Student: The target is a CheW-like domain-containing protein from Pseudomonadota, possibly just one domain of it: MARRTGLREFQLSLGERLRTATTAAALQSRLGFQVGADNWFVALHQVSEVIPVPQSVPVPLTASWFRGVANVRGNLYSIIDFSSFQGGDVTGAAMERRVILVSDRLIGGAGLLVTRMLGLRNPDQFEKLPLPADAAPWLGGVYAAAGGTRWLELDLPKLVRQSGFLEVGT

The starting binder is a nanobody, numbered sequentially rather than by an antibody scheme: QLQLVESGGGLVQAGGSMRLSCAASGFPFNGGMGWHRQAPGKQRELVAKIIVVTTTYDDSVKGRFTISRDNTKNTVYLQMNSLKVEDTAVYYCAAKDNSPYPPKYYWGQGTQVTVSS

This is the structural model for those sequences.
Amino acid sequence: MARRTGLREFQLSLGERLRTATTAAALQSRLGFQVGADNWFVALHQVSEVIPVPQSVPVPLTASWFRGVANVRGNLYSIIDFSSFQGGDVTGAAMERRVILVSDRLIGGAGLLVTRMLGLRNPDQFEKLPLPADAAPWLGGVYAAAGGTRWLELDLPKLVRQSGFLEVGT
Amino acid sequence: QLQLVESGGGLVQAGGSMRLSCAASGFPFNGGMGWHRQAPGKQRELVAKIIVVTTTYDDSVKGRFTISRDNTKNTVYLQMNSLKVEDTAVYYCAAKDNSPYPPKYYWGQGTQVTVSS
Repeated sequence: MARRTGLREFQLSLGERLRTATTAAALQSRLGFQVGADNWFVALHQVSEVIPVPQSVPVPLTASWFRGVANVRGNLYSIIDFSSFQGGDVTGAAMERRVILVSDRLIGGAGLLVTRMLGLRNPDQFEKLPLPADAAPWLGGVYAAAGGTRWLELDLPKLVRQSGFLEVGT
Repeated sequence: QLQLVESGGGLVQAGGSMRLSCAASGFPFNGGMGWHRQAPGKQRELVAKIIVVTTTYDDSVKGRFTISRDNTKNTVYLQMNSLKVEDTAVYYCAAKDNSPYPPKYYWGQGTQVTVSS
């Protein structure tokens, strides 16, 4: 009986530690993706979901990087072409395209169209490089992976606060 | 209106170097910037562009030209090394603004680069 009581306390404590450790691991995890030929990552906890590109309705008189509005399981999302938003080319029609849904904690109803997903990344496997002064506000860092491949860190909170980012009303 | 002003062109001997500058003014601009050129009797063509930190070059200038950007000065540069006579052209600074639909391009007035043999 004493072991059973102590075991329940241990099991509850273990459950909390595992949940805390899982939360801490999620805060450490990065979600890799590609924009054109560039490798990017973003803090996993800033992303709610990654989905196939939904059908979107264009909105007249909006920015060229704004793809339109999509209904995702009853919720409306503004779909932003991240390459085009940065002044690059419109993201092509490849089947690998995905939309990264931004966490509602950061902004309501936003999705980023990207070229393809590259899976989860551990920031311990990257070496931070110098960040150019006054780089684009949403460029949080420049990193090197093994073999010298360059990776760019997306500062998603700063991206969604950019002037006009979701000013696509009617 | 975004305004682009080029400088740094002129006459240079083949094998020489030259640096072009393009200052942007009118409003803050985080979009893509680059250089195009137009030789006599030819269409204007992309030479180099920079988007955030990513550079793209026409094959004819790779390894010889370097584009860079100083966001504190809102200025883009083109370092041209190992110049050839066929690099002779008017060089135009360009900025691509994807905020309007369709996208809007801003162009400088151009600066002449003449490479003599």

Where does it sit?

Tutor: Its CDR2 loop lies against target Q86 to G88 and a hydrophobic patch of P132, L139 and L152, while CDR3 reaches target S64, S84 and D89. Nothing here is measured; structures and binding outcomes alike are computed.

Student: Binder F29, in CDR1, has no stable target contact. Would the F29H mutant bind better or worse than the parent, our best design so far?

Tutor: Worse, by prediction. H29 finds no partner either. Binder G32 gains a backbone hydrogen bond with target Q86, but binder N98 loses bonds to target S64 and S84, so the cost may be indirect.

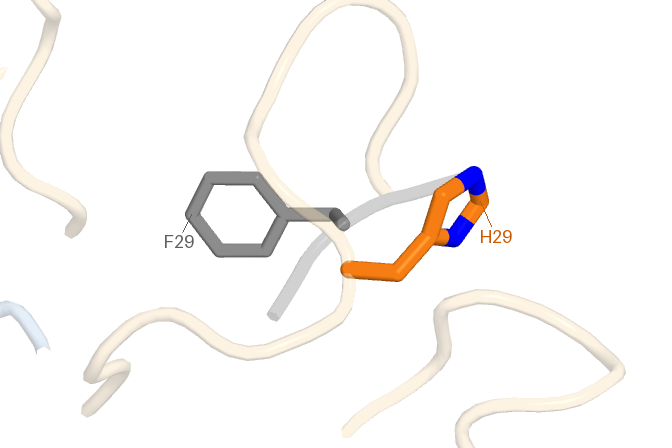
F29H, with no target residue near enough to draw; close-ups show old side chains gray, new ones orange and target residues blue. Here and below, any dashes link polar atoms that lie close in one sampled model; only those that persist from model to model count as bonds in the text.

Student: Binder G32, in CDR1, grazes target Q86 and G87. Which way does G32T move binding?

Tutor: Downward, in the prediction. Threonine rests against target G87 and hydrogen-bonds to its backbone, but binder N98 loses its packing against target S84. Perhaps a side chain here disturbs the neighbouring fit.

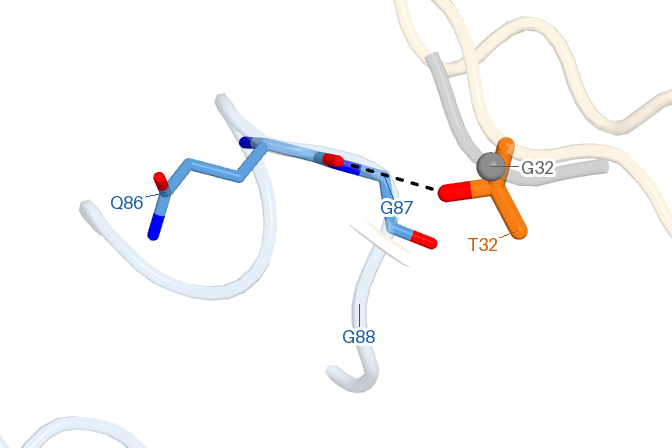
G32T beside target Q86, G87 and G88.

Student: Binder V52, in CDR2, touches target Q86 and L139. In CDR3, K96 forms a salt bridge with target D89, and Y101 touches target S64. With V52Y/K96V/Y101N, is binding predicted to drop?

Tutor: Yes, sharply, and the mutant cannot be placed reliably. Crowding at 52 and the lost charge are plausible causes, but the replacements cannot be separated.

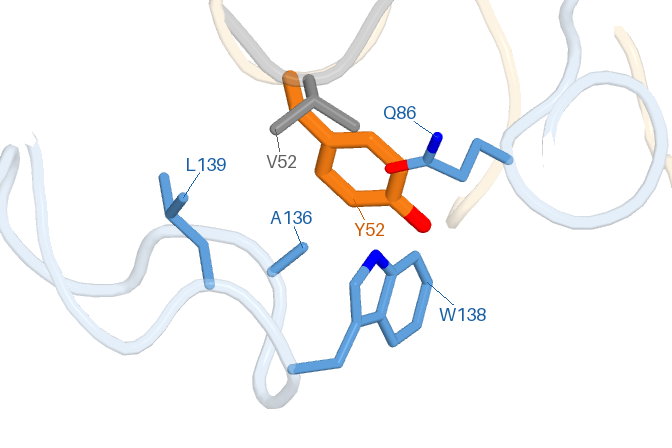
V52Y laid onto the parent's pose, with target Q86, A136, W138 and L139.

Student: Binder P102, in CDR3, only brushes target S64. Would P102R bind better or worse?

Tutor: It is predicted to bind worse. Arginine makes no lasting contact. Despite gains elsewhere, binder K96 loses its salt bridge and N98 loses hydrogen bonds. Proline's rigidity may help hold the loop in place.

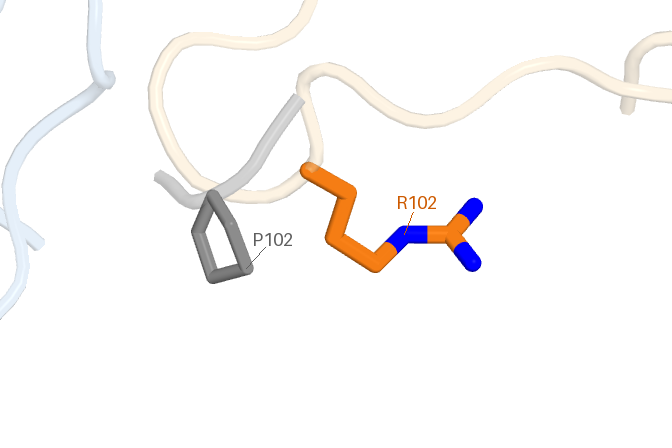
P102R, with the parent laid onto the new pose and no target residue near enough to draw.

Student: Its neighbour P103 leans on target S64. In which direction does P103D take binding?

Tutor: Neither: predicted binding is about the same, and the parent stays. Aspartate hydrogen-bonds to target S64, but the K96 salt bridge and some N98 bonds disappear from the binder. Gains and losses seem to cancel.

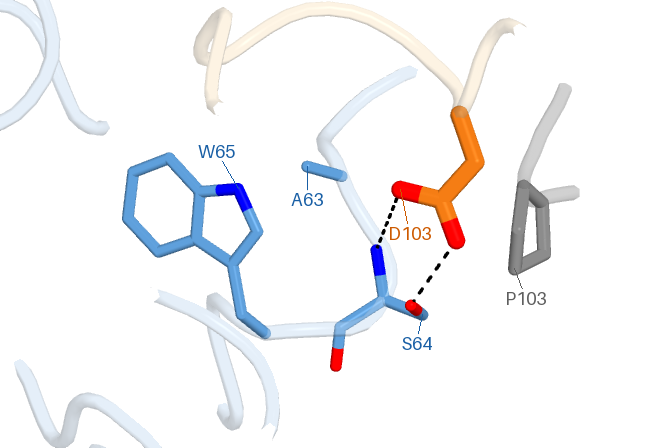
P103D beside target A63, S64 and W65.

Student: Binder S99, in CDR3, skims target T62 to W65. Assume S99H is introduced. Is binding predicted to drop?

Tutor: No, it is predicted to rise, and this becomes the parent. H99 lies against target A63, pairs backbones with S64 and hydrogen-bonds to the backbone of G169. Its longer reach probably outweighs a backbone bond lost at binder P100.

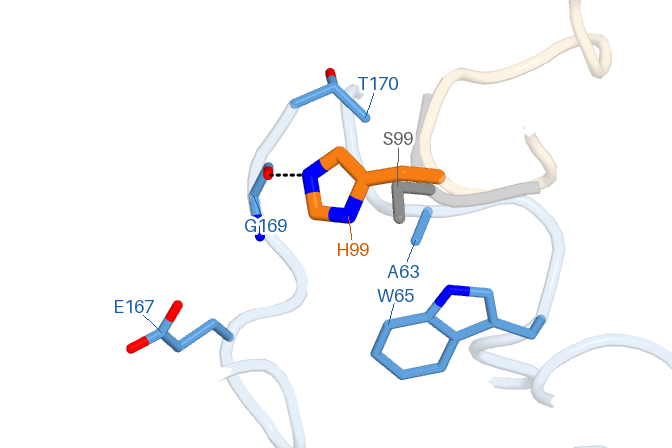
S99H among target A63, W65, G169 and T170.

Student: Binder V52 still touches target Q86 and L139. Would V52P do better or worse than this parent?

Tutor: Worse, as modelled. Proline meets target A136 instead. Although other contacts form, binder V53 leaves target L139, and framework residue N71 leaves target D134. Proline's constrained backbone may reshape CDR2.

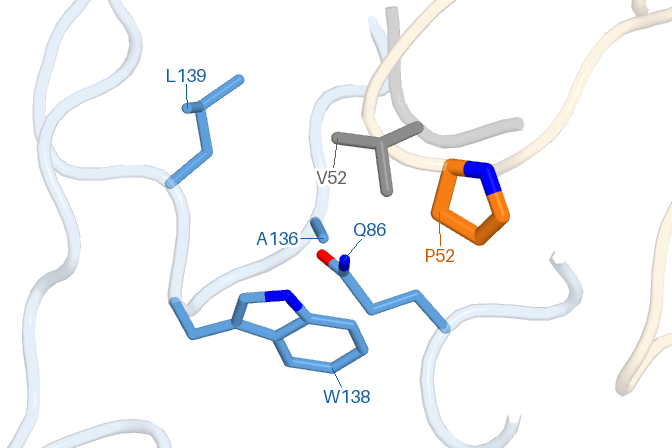
V52P with target Q86, A136, W138 and L139.

Student: Binder Y101 rests on target S64. Which way does binding go with Y101Q?

Tutor: Upward, by prediction, so it is carried forward. Glutamine rests on the same serine, and the contacts do not explain the gain.

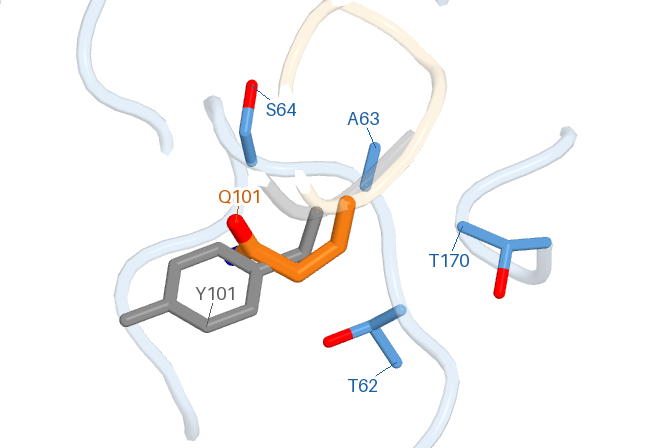
Y101Q near target T62, A63, S64 and T170.

Student: Binder F29 still lacks a steady partner. With F29H on this parent, is binding predicted to drop?

Tutor: No, it is predicted to stay level, and F29 remains. Histidine again makes no stable contact, but this time binder N98 keeps its bonds, which may explain the difference.

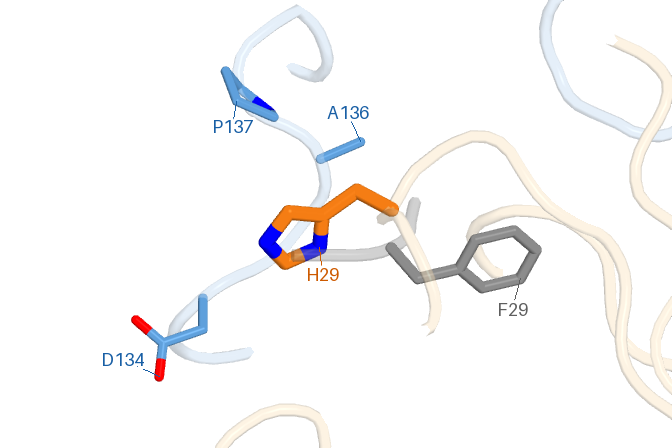
F29H near target D134, A136 and P137.

Student: In CDR1, N30 grazes target Q86, P137 and W138, and G32 grazes target Q86 and G87. Binder N98 hydrogen-bonds to target S64, S84 and G88. Would N30P/G32E/N98D bind better or worse?

Tutor: Far worse, in the prediction, with no trustworthy pose. Aspartate lacks the amide with which asparagine donates hydrogen bonds to backbone carbonyls. That could matter, though either CDR1 replacement might also be responsible.

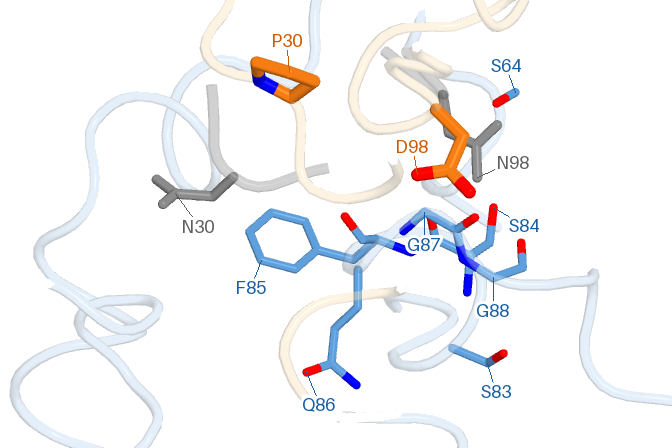
N98D and N30P laid onto the parent's pose, with target S64 and S83 to G88.

Student: Binder G31, in CDR1, lightly touches target Q86. What direction does binding take with G31K?

Tutor: Upward: predicted binding improves, giving a new parent. Lysine only brushes target Q86 and G87, but binder F29 now settles against target A135, A136 and P137. Replacing a flexible glycine may favor a loop shape that brings F29 there.

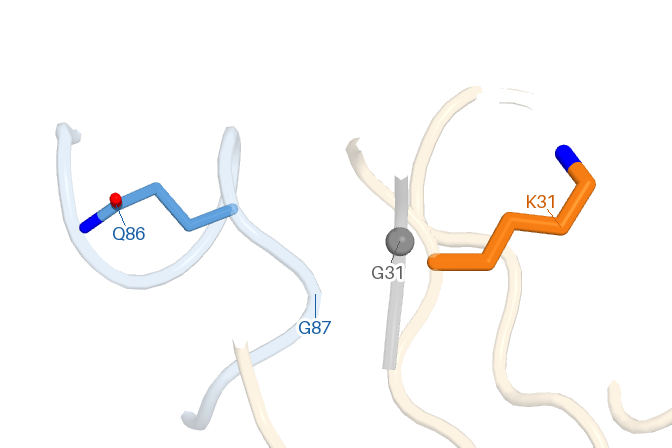
G31K beside target Q86 and G87.

Student: Binder I51, in CDR2, lies across target Q86, G87 and G88. Is I51T predicted to lower binding?

Tutor: Yes, greatly. Threonine reaches only target G87, and binder F29 loses its new contacts, despite gains at V52 and V53. The larger, nonpolar isoleucine probably covers this stretch better and helps seat CDR1.

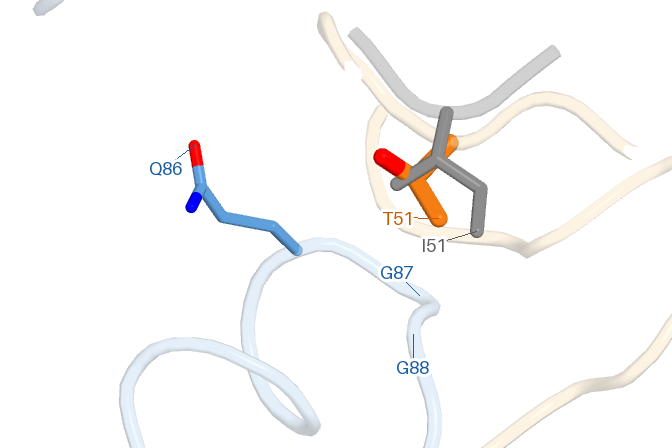
I51T beside target Q86, G87 and G88.

Student: Binder N30 now touches target Q86 and W138 and pairs backbones with G87. Would N30L bind better or worse?

Tutor: Worse than the parent, as computed. Leucine holds no steady contact, and binder F29 slips off target A135. Asparagine may support a backbone shape that leucine adopts less readily.

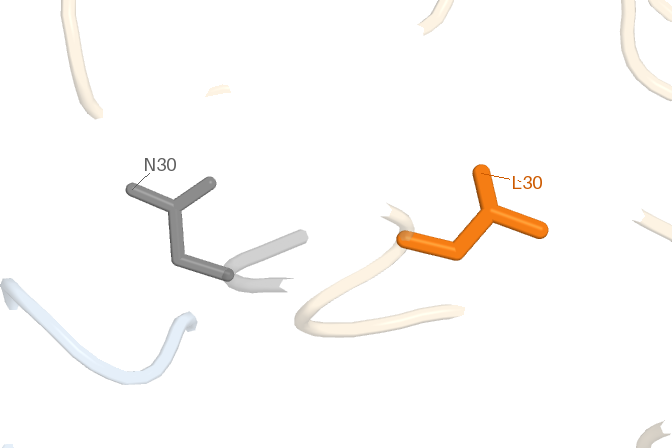
N30L, with the parent laid onto the new pose and no target residue near enough to draw.

Student: Binder F29 covers target A135 to W138, binder G32 skims target Q86 and G87, and binder V52 touches target Q86. Which way does F29I/G32Q/V52Y move binding?

Tutor: Steeply downward, by prediction. I29 loses that patch, while Q32 bonds to the backbone of target G87 and Y52 shifts to target A136 and W138. Losing the flat ring at 29 may hurt, but no replacement is isolated.

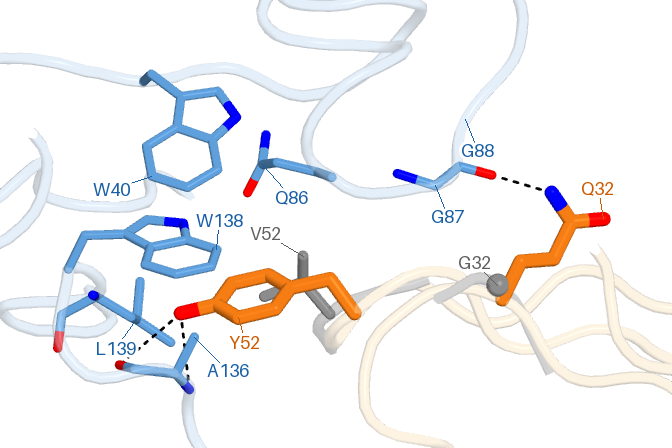
V52Y and G32Q with target Q86, G87, A136 and W138.

Student: Binder F29 covers that same patch. H99 touches target A63 and T170 and bonds to S64 and G169, while binder P100's backbone bonds to target S64. Assume F29H/H99S/P100G. Is binding predicted to drop?

Tutor: No, it is predicted to rise, and all three are kept. H29 retains the patch and adds a hydrogen bond to the backbone of target D134. The restored S99 meets target W65, and G100 pairs backbones with target S64, plausibly because glycine has the amide hydrogen that proline lacks. Histidine may suit 29 now that CDR1 reaches the target, but the credit cannot be divided.

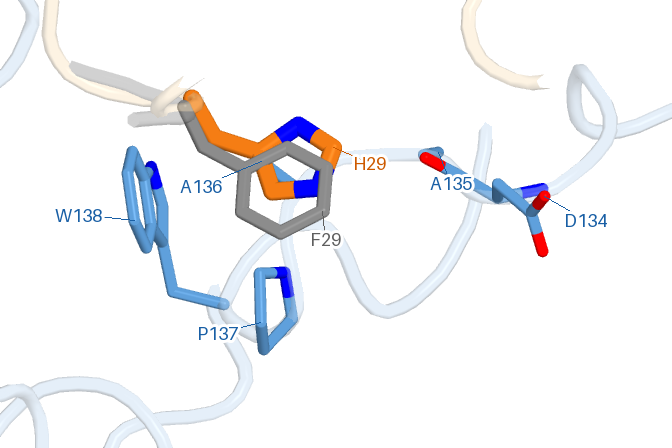
F29H with target D134 to W138.

Student: Binder I51 spans target Q86 to G88. Binder V53 sits against target P132, L139 and L152, its backbone bonding to R150, and binder G100 bonds to target S64. Would I51Q/V53P/G100L bind better or worse?

Tutor: Far worse, as modelled. Q51 bonds to target Q86 but leaves G88, P53 loses target P132 and R150, and L100 keeps only part of the bonding to target S64. Proline's missing amide hydrogen could explain the lost R150 bond, though any of the three may contribute.

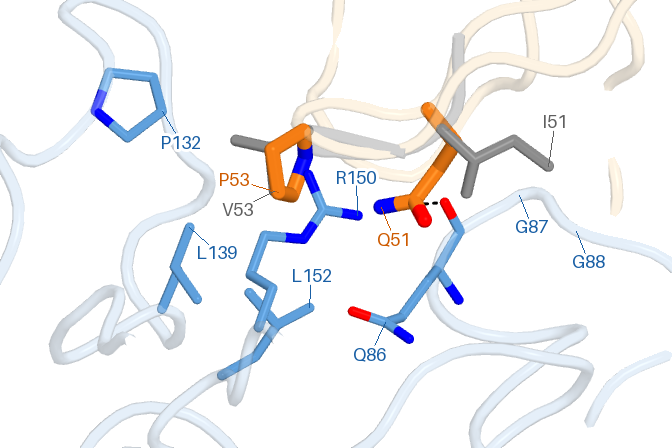
V53P and I51Q with target Q86 to G88, P132, L139, R150 and L152.

Student: Which design comes out best overall?

Tutor: The one carrying F29H/G31K/P100G/Y101Q. It has a confidently modelled interface and is predicted to bind far better than the start: QLQLVESGGGLVQAGGSMRLSCAASGFPHNKGMGWHRQAPGKQRELVAKIIVVTTTYDDSVKGRFTISRDNTKNTVYLQMNSLKVEDTAVYYCAAKDNSGQPPKYYWGQGTQVTVSS

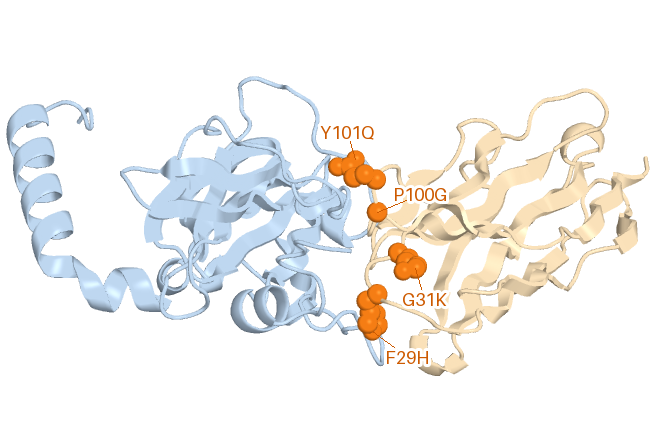
The final complex, target pale blue and binder pale orange, with side chains that differ from the start as orange spheres.

Student: What does this target want from a binder?

Tutor: The predictions favor branched hydrophobic side chains in CDR2: I51 over target Q86 to G88, with V52 and V53 around target L139. Polar residues flank them, T54 bonding to target D38 and R150, and N71 to the backbone of target A133 and D134. Binder K49 and K96 offer positive charge to target D89.

In CDR3, they favor the N98 amide for target S84 and G88, small residues at 99 and 100 together along target S64 and W65, and glutamine at 101. In CDR1, they favor N30, K31 and G32, with a flat ring at 29 once that loop reaches target A135 to W138.

They disfavor threonine at binder 32 or 51, leucine at 30, proline at 52 and arginine at 102. Tyrosine at 52 is suspect, though seen only in combinations. A new hydrogen bond is not expected to help when established contacts are lost in exchange.